# Fitting an antibody Fv to an acyl-CoA dehydrogenase

The starting design is an antibody Fv whose heavy chain (HC) and light chain (LC) lie across a largely helical face of an Actinomycetota acyl-CoA dehydrogenase, possibly a single domain of it.

Target: MADVSFEKDILPLFTETDIDHMNDQGVMLSDYDYMKEPDNAADVLRTLEDGSMPPTWGGGGGAWSEDKVALFRSWAEGGYKP

Starting design: VH: EVKLLESGPGLVQPSQTLSLTCTVSGFSLTKAVLSWVRQPPGKGLEWIAAISPKGRARYNSALKSRLSINRDTSKSQVFLKMNSLQTEDTAIYFCTRLKFPFTLAYWGPGTMVTVSS VL: DIQMTQSPPSLSASLGDKVTITCQASQDVKNLVAWYQQKPGKAPRQLIRYGDVLNLGTPSRFSGSGSGRDFSFSISNVASEDIASYYCLQAFYPSTFGAGTKLEIK

This is the structural model for those sequences.
């Protein structure tokens, strides 16, 4: 597995709008300490896989492509590297 | 350990302003969403307000004109004010931490507010 | 605001039954639905988040399902400790609860 970095590879996948909307929901997408927690990462991955997040409401970016979801999954499976 | 505790006046008169405080411990207000939920006696739950980790307020649309939610993060306190109280505002008011949508919700024990002349 | 229409308003079940409660959202809420149990005189307790994920400490006889607008909550092997009111909540802001379902054991 290639090493997938949160800062280099994962964080840029979220728009500023996505980060702001999800922060209002208590999901701190730009906070590495939050995201590296396995339960939090798993919950985020689940929402990315079924397209429920990022939400489209209020101008959000909407569902990710399968390539982006796969990259997030690789990051989690690779040990949540910073 | 996560704890939430509501405090309020108990009995208030119609037309007055309700002031409630939720004091929290075990987490930072900058890392969680805090909400207020109320329940009139014998009735269902009604979500009324939330404040985000960044301090952004959200309100129940039907109540928004009478509500204000604020916080003091240094004191670990969240405040709810409700103007123009009526008897229909009689309820148990709960403070809750909702870590939407992914983790355990924590609830305070609630505080009873009775609006009566 | 998103309305959550919860059915039925009350249920009467025998011990060991399976019961099902439904909620319908007025618009698409994806899987962002939680289910709460409230025993008389107590604060509500979240049993299920994200439509079908059991919280830590939720017995496995509880389950949730659904996405989009239609959601179900089930209790298999209903026990006497399950006497409570149950509420769905859609988790977008402003959040809204269903009207609740009172479960009684006959």
């Amino acid at each position: 597995m290639a090493d997938v970095s949160f800062e280099k590879d994962i964080l840029p996948l979220f728009t500023e709008t996505d980060i702001d909307h999800m922060n209002d929901q208590g999901v701190m997408l730009s906070d590495y300490d939050y995201m590296k927690e396995p339960d939090n990462a798993a919950d985020v991955l689940r929402t990315l896989e079924d397209g429920s997040m990022p939400p489209t409401w209020g101008g959000g970016g909407g569902a990710w492509s399968e390539d982006k979801v796969a990259l997030f999954r690789s990051w989690a499976e690779g040990g949540y590297k910073p | 350990e996560v704890k939430l505790l509501e405090s309020g006046p108990g009995l208030v008169q119609p037309s007055q302003t309700l002031s409630l405080t939720c004091t929290v411990s075990g987490f930072s207000l900058t890392k969680a969403v805090l909400s207020w939920v109320r329940q009139p006696p014998g009735k269902g739950l009604e979500w009324i307000a939330a404040i985000s980790p960044k301090g952004r307020a959200r309100y129940n649309s039907a109540l928004k004109s009478r509500l204000s939610i604020n916080r003091d993060t240094s004191k670990s306190q969240v405040f709810l004010k409700m103007n123009s109280l009526q008897t229909e505002d009689t309820a148990i008011y709960f403070c809750t931490r909702l870590k939407f949508p992914f983790t355990l919700a924590y609830w305070g024990p609630g505080t009873m507010v009775t609006v009566s002349s | 605001d998103i309305q959550m229409t919860q059915s039925p308003p009350s249920l009467s079940a025998s011990l060991g039954d399976k019961v099902t409660i439904t909620c319908q959202a007025s618009q698409d809420v994806k899987n962002l639905v939680a289910w709460y149990q409230q025993k008389p005189g107590k604060a509500p307790r979240q049993l299920i988040r994200y439509g079908d994920v059991l919280n830590l400490g939720t017995p496995s006889r509880f389950s949730g399902s659904g996405s989009g607008r239609d959601f179900s909550f089930s209790i298999s092997n209903v026990a006497s400790e399950d006497i409570a009111s149950y509420y769905c909540l859609q988790a977008f802001y402003p959040s809204t609860f269903g009207a609740g379902t009172k479960l009684e054991i006959k």

All structures and binding effects here are computed, not measured. Numbering is sequential along each chain. Binder residues carry HC or LC, and unmarked residues are the target's.

HC Lys54, Arg56 and Arg58 form salt bridges with an acidic patch made of Asp20 and Asp24. In CDR-H3, HC Phe100 lies against Gln25, Val27 and Met53, while LC Tyr50 covers Arg46 and Thr47. Each mutant is built from and compared with the template, the best design so far.

## Mutant 1

Q: If LC p.Tyr50Leu is made, does binding suffer?

A: No, it is predicted to hold steady, and the template stays. Leucine gives up this CDR-L2 tyrosine's hydrogen bonds to Asp50, Ser52 and the backbone of Arg46 and Thr47, but still rests against Thr47. Its bulk, with new contacts from HC Val33 to Gly26 and HC Pro101 to Asp43, may compensate.

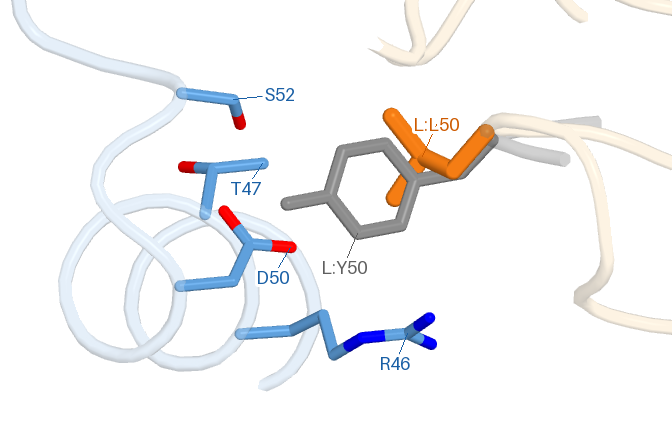
LC p.Tyr50Leu beside Arg46, Thr47, Asp50 and Ser52, with the old side chain gray, the new orange and target residues blue. Dashes in these pictures mark polar contacts in a single prediction; a bond that most other predictions lack is treated as absent in the text.

## Mutant 2

Q: Does HC p.Lys31Pro + p.Ser52Thr + p.Phe102Pro attach better?

A: No, it is predicted to attach less well and is dropped. No reliable pose emerges. In the template, HC Lys31 pairs with Asp31, HC Ser52 hydrogen-bonds to Asp24, and HC Phe102 touches Val27 and Asp43. The prolines remove a charge and a ring and may distort their loops.

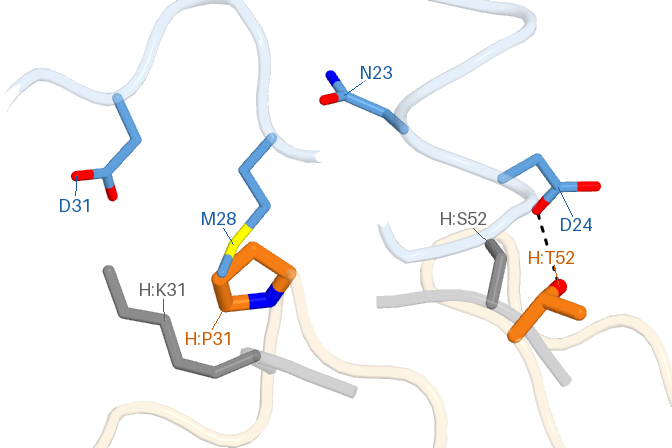
HC p.Lys31Pro + p.Ser52Thr with Asn23, Asp24, Met28 and Asp31.

## Mutant 3

Q: How does HC p.Arg56Asn + p.Phe100Leu + LC p.Arg49Tyr compare with the template?

A: It probably underperforms in predicted binding and is discarded. Its placement is uncertain. Neutral replacements cannot reproduce the salt bridges from HC Arg56 to Asp20 and Asp24, or from framework LC Arg49 to Asp43. Leucine also offers Val27 less surface than phenylalanine. Any of these could contribute.

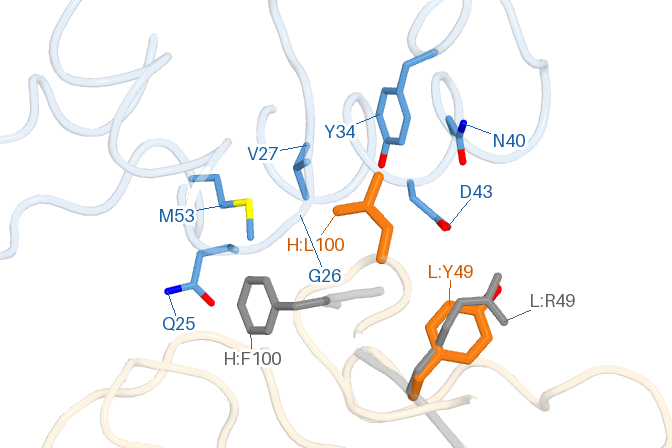
HC p.Phe100Leu + LC p.Arg49Tyr, overlaid on the template's pose, near Gln25, Val27, Asp43 and Met53.

## Mutant 4

Q: Would HC p.Thr103Ser + LC p.Leu32Phe + p.Phe92Ser weaken binding?

A: No, predicted binding is about level, so the template stays. LC Phe32 newly grazes Ser52, while LC Ser92 loses the ring contact with Trp57 and HC Phe100 leaves Met53. HC position 103 stays clear of the target. The Trp57 contact appears dispensable.

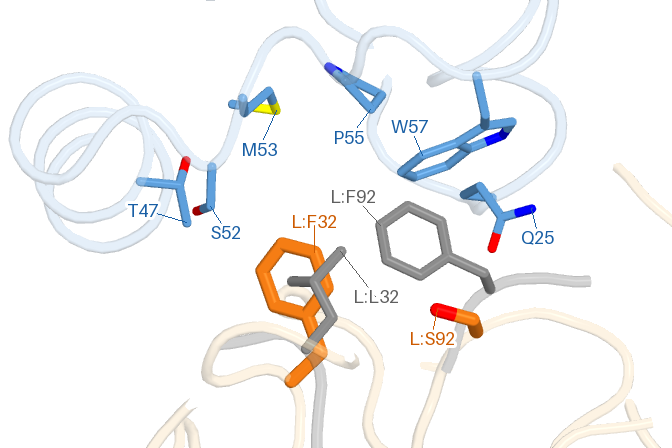
LC p.Leu32Phe + p.Phe92Ser near Ser52, Met53 and Trp57.

## Mutant 5

Q: After HC p.Thr30Trp + p.Arg56Met + p.Pro101Gly, is attachment stronger?

A: No, it is predicted to be weaker, and the mutant is set aside. The model cannot place it reliably. Methionine lacks the charge HC Arg56 offers Asp20 and Asp24. HC Thr30 and Pro101 only brush Met28 and Met53, but tryptophan could crowd the interface and glycine could loosen CDR-H3.

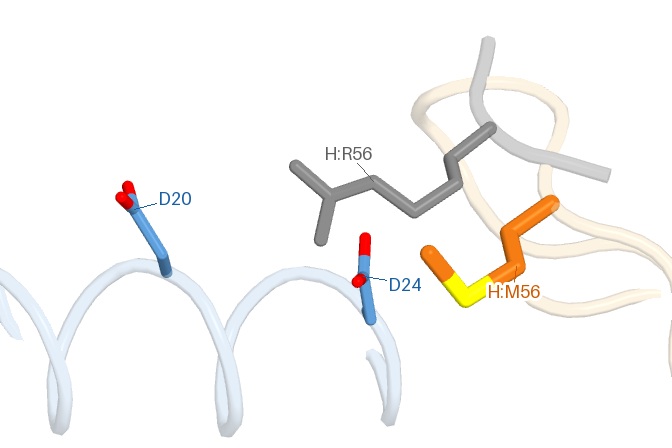
HC p.Arg56Met with Asp20 and Asp24.

## Mutant 6

Q: How does HC p.Leu98Gln fare against the template?

A: It probably outperforms it in predicted binding and becomes the template. This CDR-H3 leucine makes no lasting contact, whereas glutamine just reaches Gln25, plausibly a better partner for an amide. CDR-H2 also resettles: HC Pro53 shifts from Asn23 to Asp24, and the HC Lys54 backbone hydrogen-bonds to Asp24. HC Arg58 loses its salt bridge, and HC Phe100 leaves Met53.

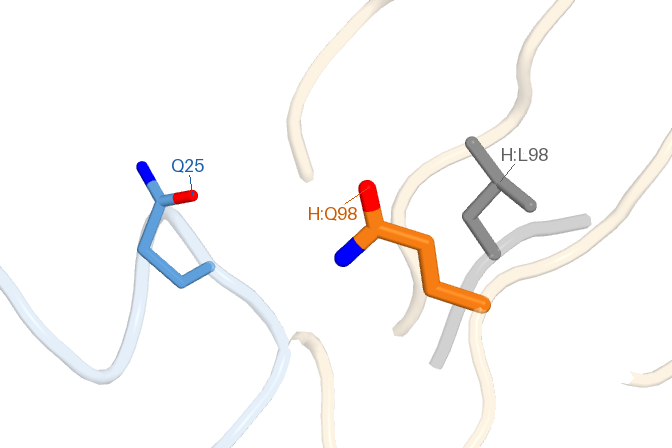
HC p.Leu98Gln beside Gln25.

## Mutant 7

Q: Does binding suffer with HC p.Arg56Asn + LC p.Arg49Tyr + p.Val53Gln?

A: Yes, it is predicted to suffer, and the template stays. No dependable pose is found. The arginines that pair with Asp24 and Asp43 are gone, and LC Val53, which leans on Arg46, turns polar. Removing the repulsion between LC Arg49 and Arg46 apparently does not compensate.

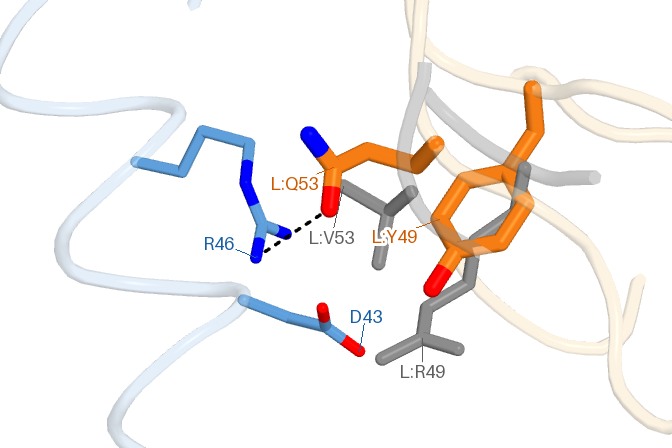
LC p.Arg49Tyr + p.Val53Gln with Asp43 and Arg46.

## Mutant 8

Q: Does HC p.Pro53Val + LC p.Lys30Leu + p.Leu32Phe hold the target better?

A: Yes, it is predicted to, and it becomes the template. Unlike proline, HC Val53 has a backbone NH to donate, and its backbone now hydrogen-bonds to Asp24. In CDR-L1, LC Leu30 and Phe32 both settle against Ser52, previously only grazed. HC Phe100 gains Met22 and Met53, although HC Lys31 loses its bridge to Asp31. Either loop could supply the benefit.

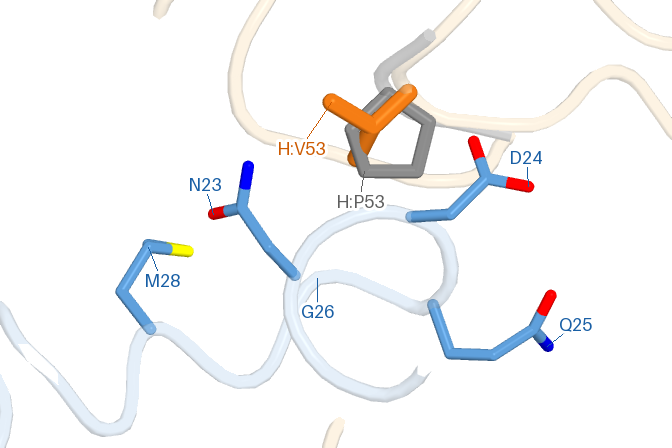
HC p.Pro53Val beside Asn23, Asp24 and Met28.

## Mutant 9

Q: How does HC p.Arg56Asn + p.Phe102Leu measure up?

A: Predicted binding falls far below the template's, so it is discarded. Its position on the target is unresolved. Asparagine cannot form HC Arg56's salt bridge with Asp24, and leucine replaces a ring lying against Met22 and Gln25. Arginine's reach and charge seem important, though this mutation is never tested alone.

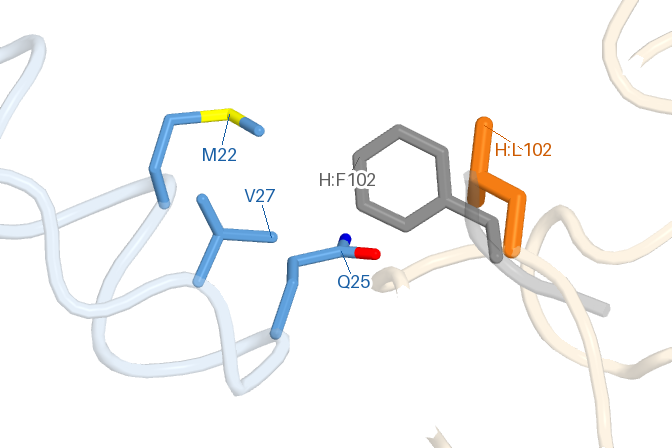
HC p.Phe102Leu with Met22, Gln25 and Val27.

## Mutant 10

Q: If HC p.Ser52Thr + LC p.Tyr93Asp is introduced, does binding weaken?

A: No, it is predicted to hold steady, and the template is kept. Threonine retains serine's hydrogen bond to Asp24 and adds close contact, presumably through its methyl group. LC Asp93 loses tyrosine's hydrogen bond to Gln25. The effects may cancel, or both may be small.

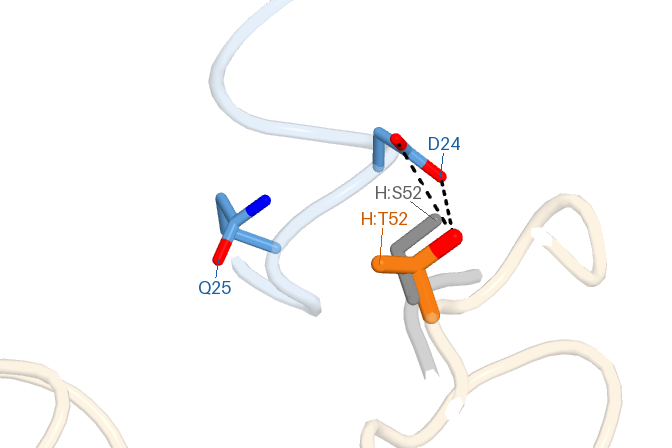
HC p.Ser52Thr near Asp24 and Gln25.

## Mutant 11

Q: Does HC p.Ser52Thr + p.Arg58Asp + LC p.Gly51Ala improve attachment?

A: Yes, it is predicted to attach better and is carried forward. HC Thr52 again hydrogen-bonds to and nestles against Asp24, and HC Val53 gains Met28. HC position 58 and LC position 51 make no lasting contact before or after. Since the threonine also appears in a neutral mutant, it cannot claim the credit alone.

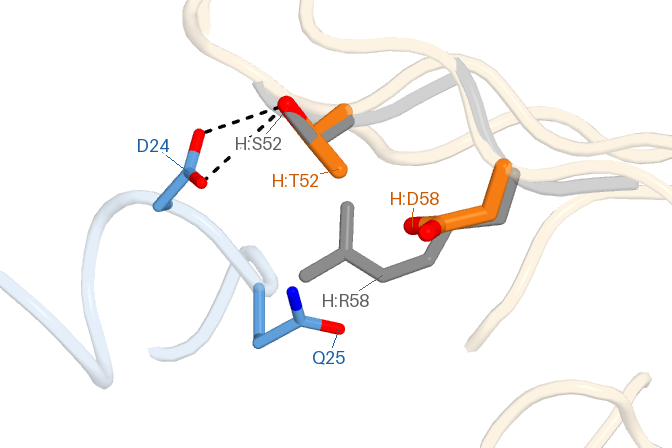
HC p.Ser52Thr + p.Arg58Asp near Asp24 and Gln25.

## Mutant 12

Q: How does HC p.Thr30Ile + LC p.Tyr50Val compare?

A: It greatly underperforms in predicted binding and is dropped. LC Val50 merely skims Asp43 and Thr47, where tyrosine covers Arg46, Thr47 and Asp50 and hydrogen-bonds to Asp50 and Ser52. HC Ile30 loses a faint touch on Met28. CDR-H3 also loses contacts with Met22, Gln25 and Asn40, while LC Asp52 gains a bridge to Arg46. Leucine is tolerated at LC 50 in mutant 1, so valine may be too short.

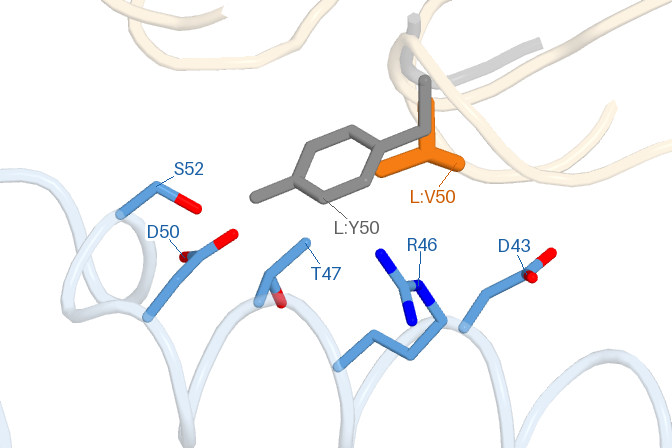
LC p.Tyr50Val with Asp43, Arg46, Thr47, Asp50 and Ser52.

## Mutant 13

Q: Would binding suffer from HC p.Leu34Ile + LC p.Asn55Asp + p.Tyr93Ser?

A: No, it is predicted to improve, making this the template. None of the new side chains holds a target contact. LC Tyr93's light touch on Gln25 disappears, as does HC Lys99's hydrogen bond to Asn40. The contacts do not explain the gain.

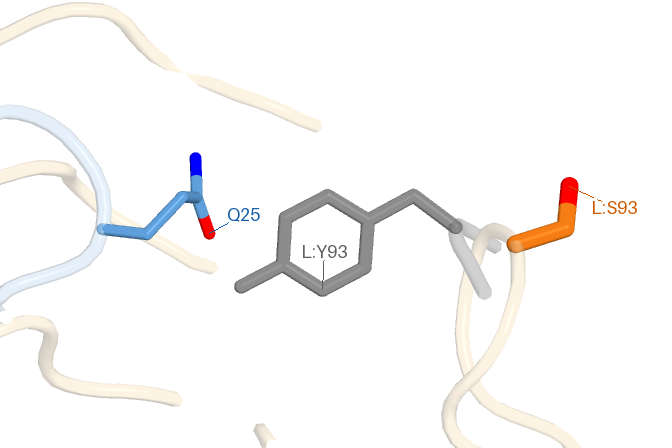
LC p.Tyr93Ser near Gln25.

## Mutant 14

Q: Is attachment better after HC p.Thr52Glu + LC p.Phe32Tyr + p.Val53Glu?

A: No, it is predicted to be far weaker, and the template stays. No trustworthy pose results. Glutamate puts a negative charge where HC Thr52 hydrogen-bonds to Asp24, a likely repulsion. The other mutations add a hydroxyl to the ring against Ser52 and a charge beside Arg46, and may share the blame.

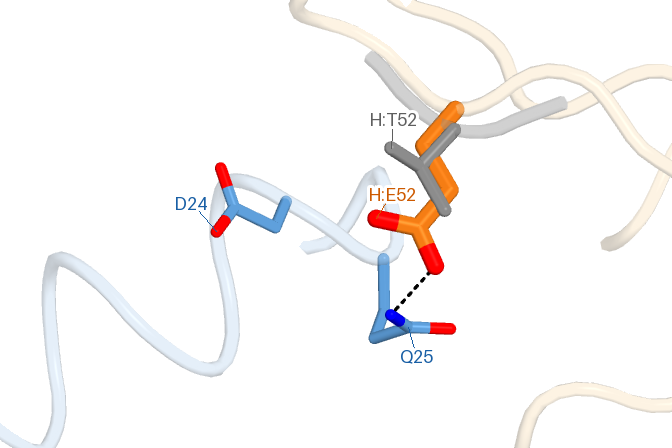
HC p.Thr52Glu with Asp24 and Gln25.

## Mutant 15

Q: How does HC p.Phe100Leu + LC p.Leu30Ala + p.Tyr50Asn stand against the template?

A: It falls far behind in predicted binding and is discarded. HC Leu100 keeps Val27 and Asp43 but loses phenylalanine's reach to Met22, Val44, Thr47 and Met53. LC Ala30 leaves Ser52, and LC Asn50 retains none of tyrosine's contacts. All three side chains shrink, suggesting that this surface needs filling.

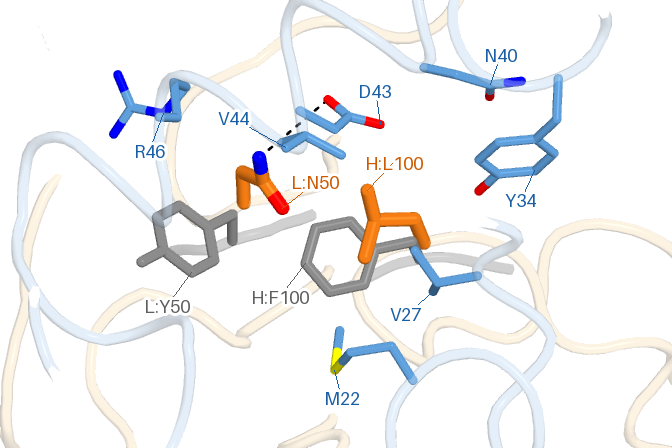
HC p.Phe100Leu + LC p.Tyr50Asn near Met22, Val27, Asp43, Val44 and Arg46.

## Mutant 16

Q: Does HC p.Thr30Ser + LC p.Val53Thr + p.Ser93Asp harm binding?

A: Yes, it is predicted to, and the template stands. LC Thr53 trades valine's nonpolar contact with Arg46 for a hydrogen bond, and LC Asp52 gains a bridge to that arginine. HC Ser30 slips off Met28, while LC position 93 stays out of contact. The new polar bonds may not repay the lost packing.

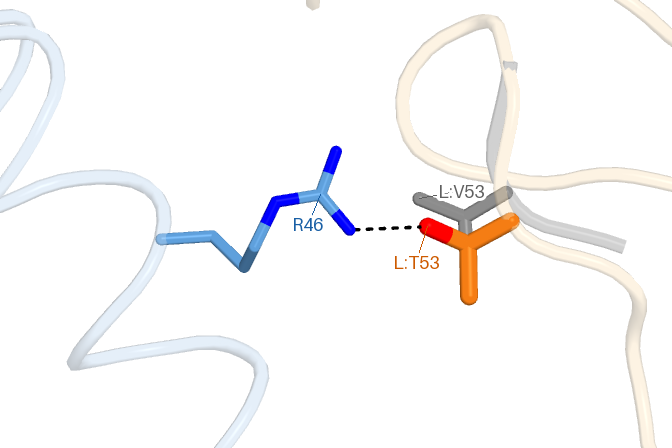
LC p.Val53Thr beside Arg46.

## Mutant 17

Q: Does LC p.Val53Glu alone give better attachment?

A: No, it is predicted to attach less well and is dropped. Glutamate forms a salt bridge with Arg46, as does LC Asp52, but it also sits near the like-charged Asp43 and gives up valine's packing. Together with the threonine and glutamine mutants, this suggests a preference for nonpolar contact here.

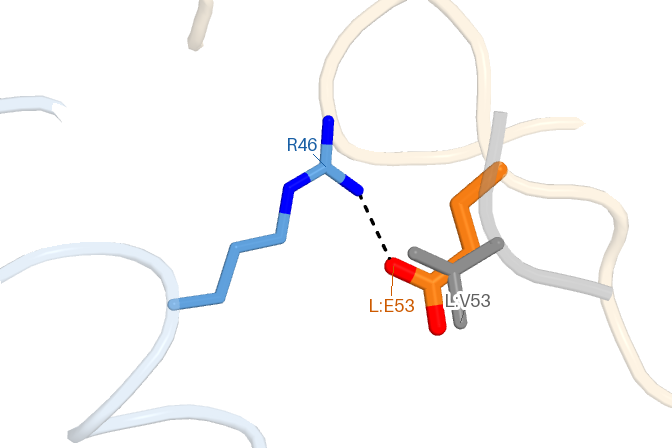
LC p.Val53Glu beside Arg46.

## Mutant 18

Q: How does HC p.Ala57Thr + LC p.Ser95Lys compare with the template?

A: It probably outperforms it in predicted binding and is adopted. Neither position, in CDR-H2 and CDR-L3 respectively, has a lasting target contact before or after. HC Lys31 regains its salt bridge with Asp31, so any benefit may come indirectly through loop positioning.

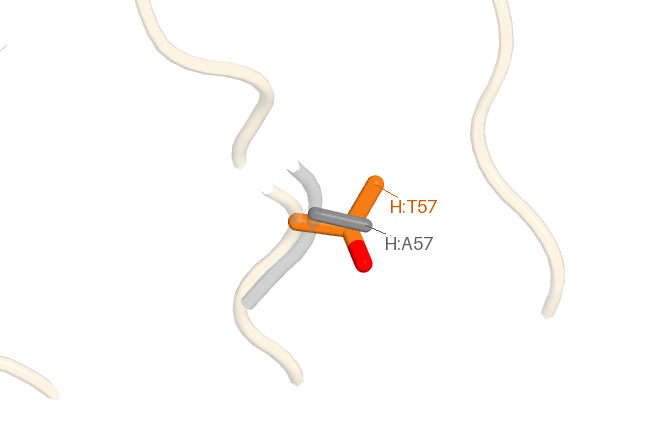
HC p.Ala57Thr, with no target residue close enough to draw.

## What this target wants

Mutant 18 is the best design overall, with a confidently modelled interface and far better predicted binding than the start. It accumulates the mutations of mutants 6, 8, 11, 13 and 18.

Final design: VH: EVKLLESGPGLVQPSQTLSLTCTVSGFSLTKAVISWVRQPPGKGLEWIAAITVKGRTDYNSALKSRLSINRDTSKSQVFLKMNSLQTEDTAIYFCTRQKFPFTLAYWGPGTMVTVSS VL: DIQMTQSPPSLSASLGDKVTITCQASQDVLNFVAWYQQKPGKAPRQLIRYADVLDLGTPSRFSGSGSGRDFSFSISNVASEDIASYYCLQAFSPKTFGAGTKLEIK

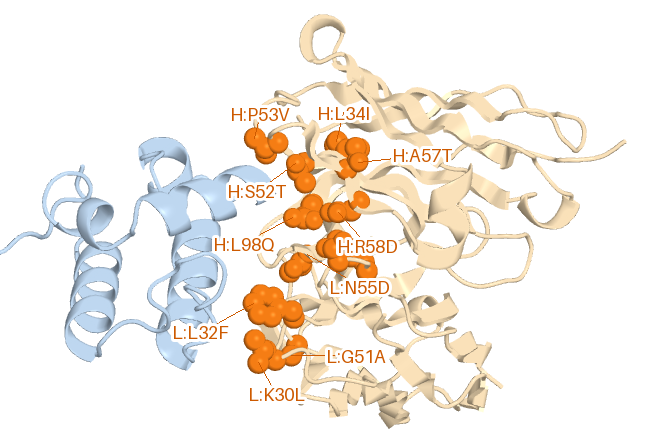
The final complex, with the target pale blue, the binder pale orange and side chains differing from the start as orange spheres.

The predictions favor positive charge facing the target's aspartates: HC Lys54 at Asp20, HC Arg56 at Asp24, HC Lys31 at Asp31 and LC Arg49 at Asp43. Around Asp24, they also favor a small hydroxyl side chain at HC 52 and an available backbone NH at HC 53. Glutamine at HC 98, the only gain traced to a single mutation, ends up hydrogen-bonding to Gln25.

Elsewhere the models prefer bulk. HC Phe100 and Phe102 cover the region around Met22, Gln25 and Val27, while LC Leu30 and Phe32 meet Ser52. LC 50 suits a large side chain such as tyrosine against Thr47, and LC 53 a nonpolar one against Arg46.

The predictions argue against neutralizing HC Arg56 or LC Arg49, placing an acid at HC 52, shrinking the CDR-H3 rings or putting a short side chain at LC 50, although these lessons all come from combined mutations. The clearest caution is glutamate at LC 53, where predicted binding weakens despite a new salt bridge.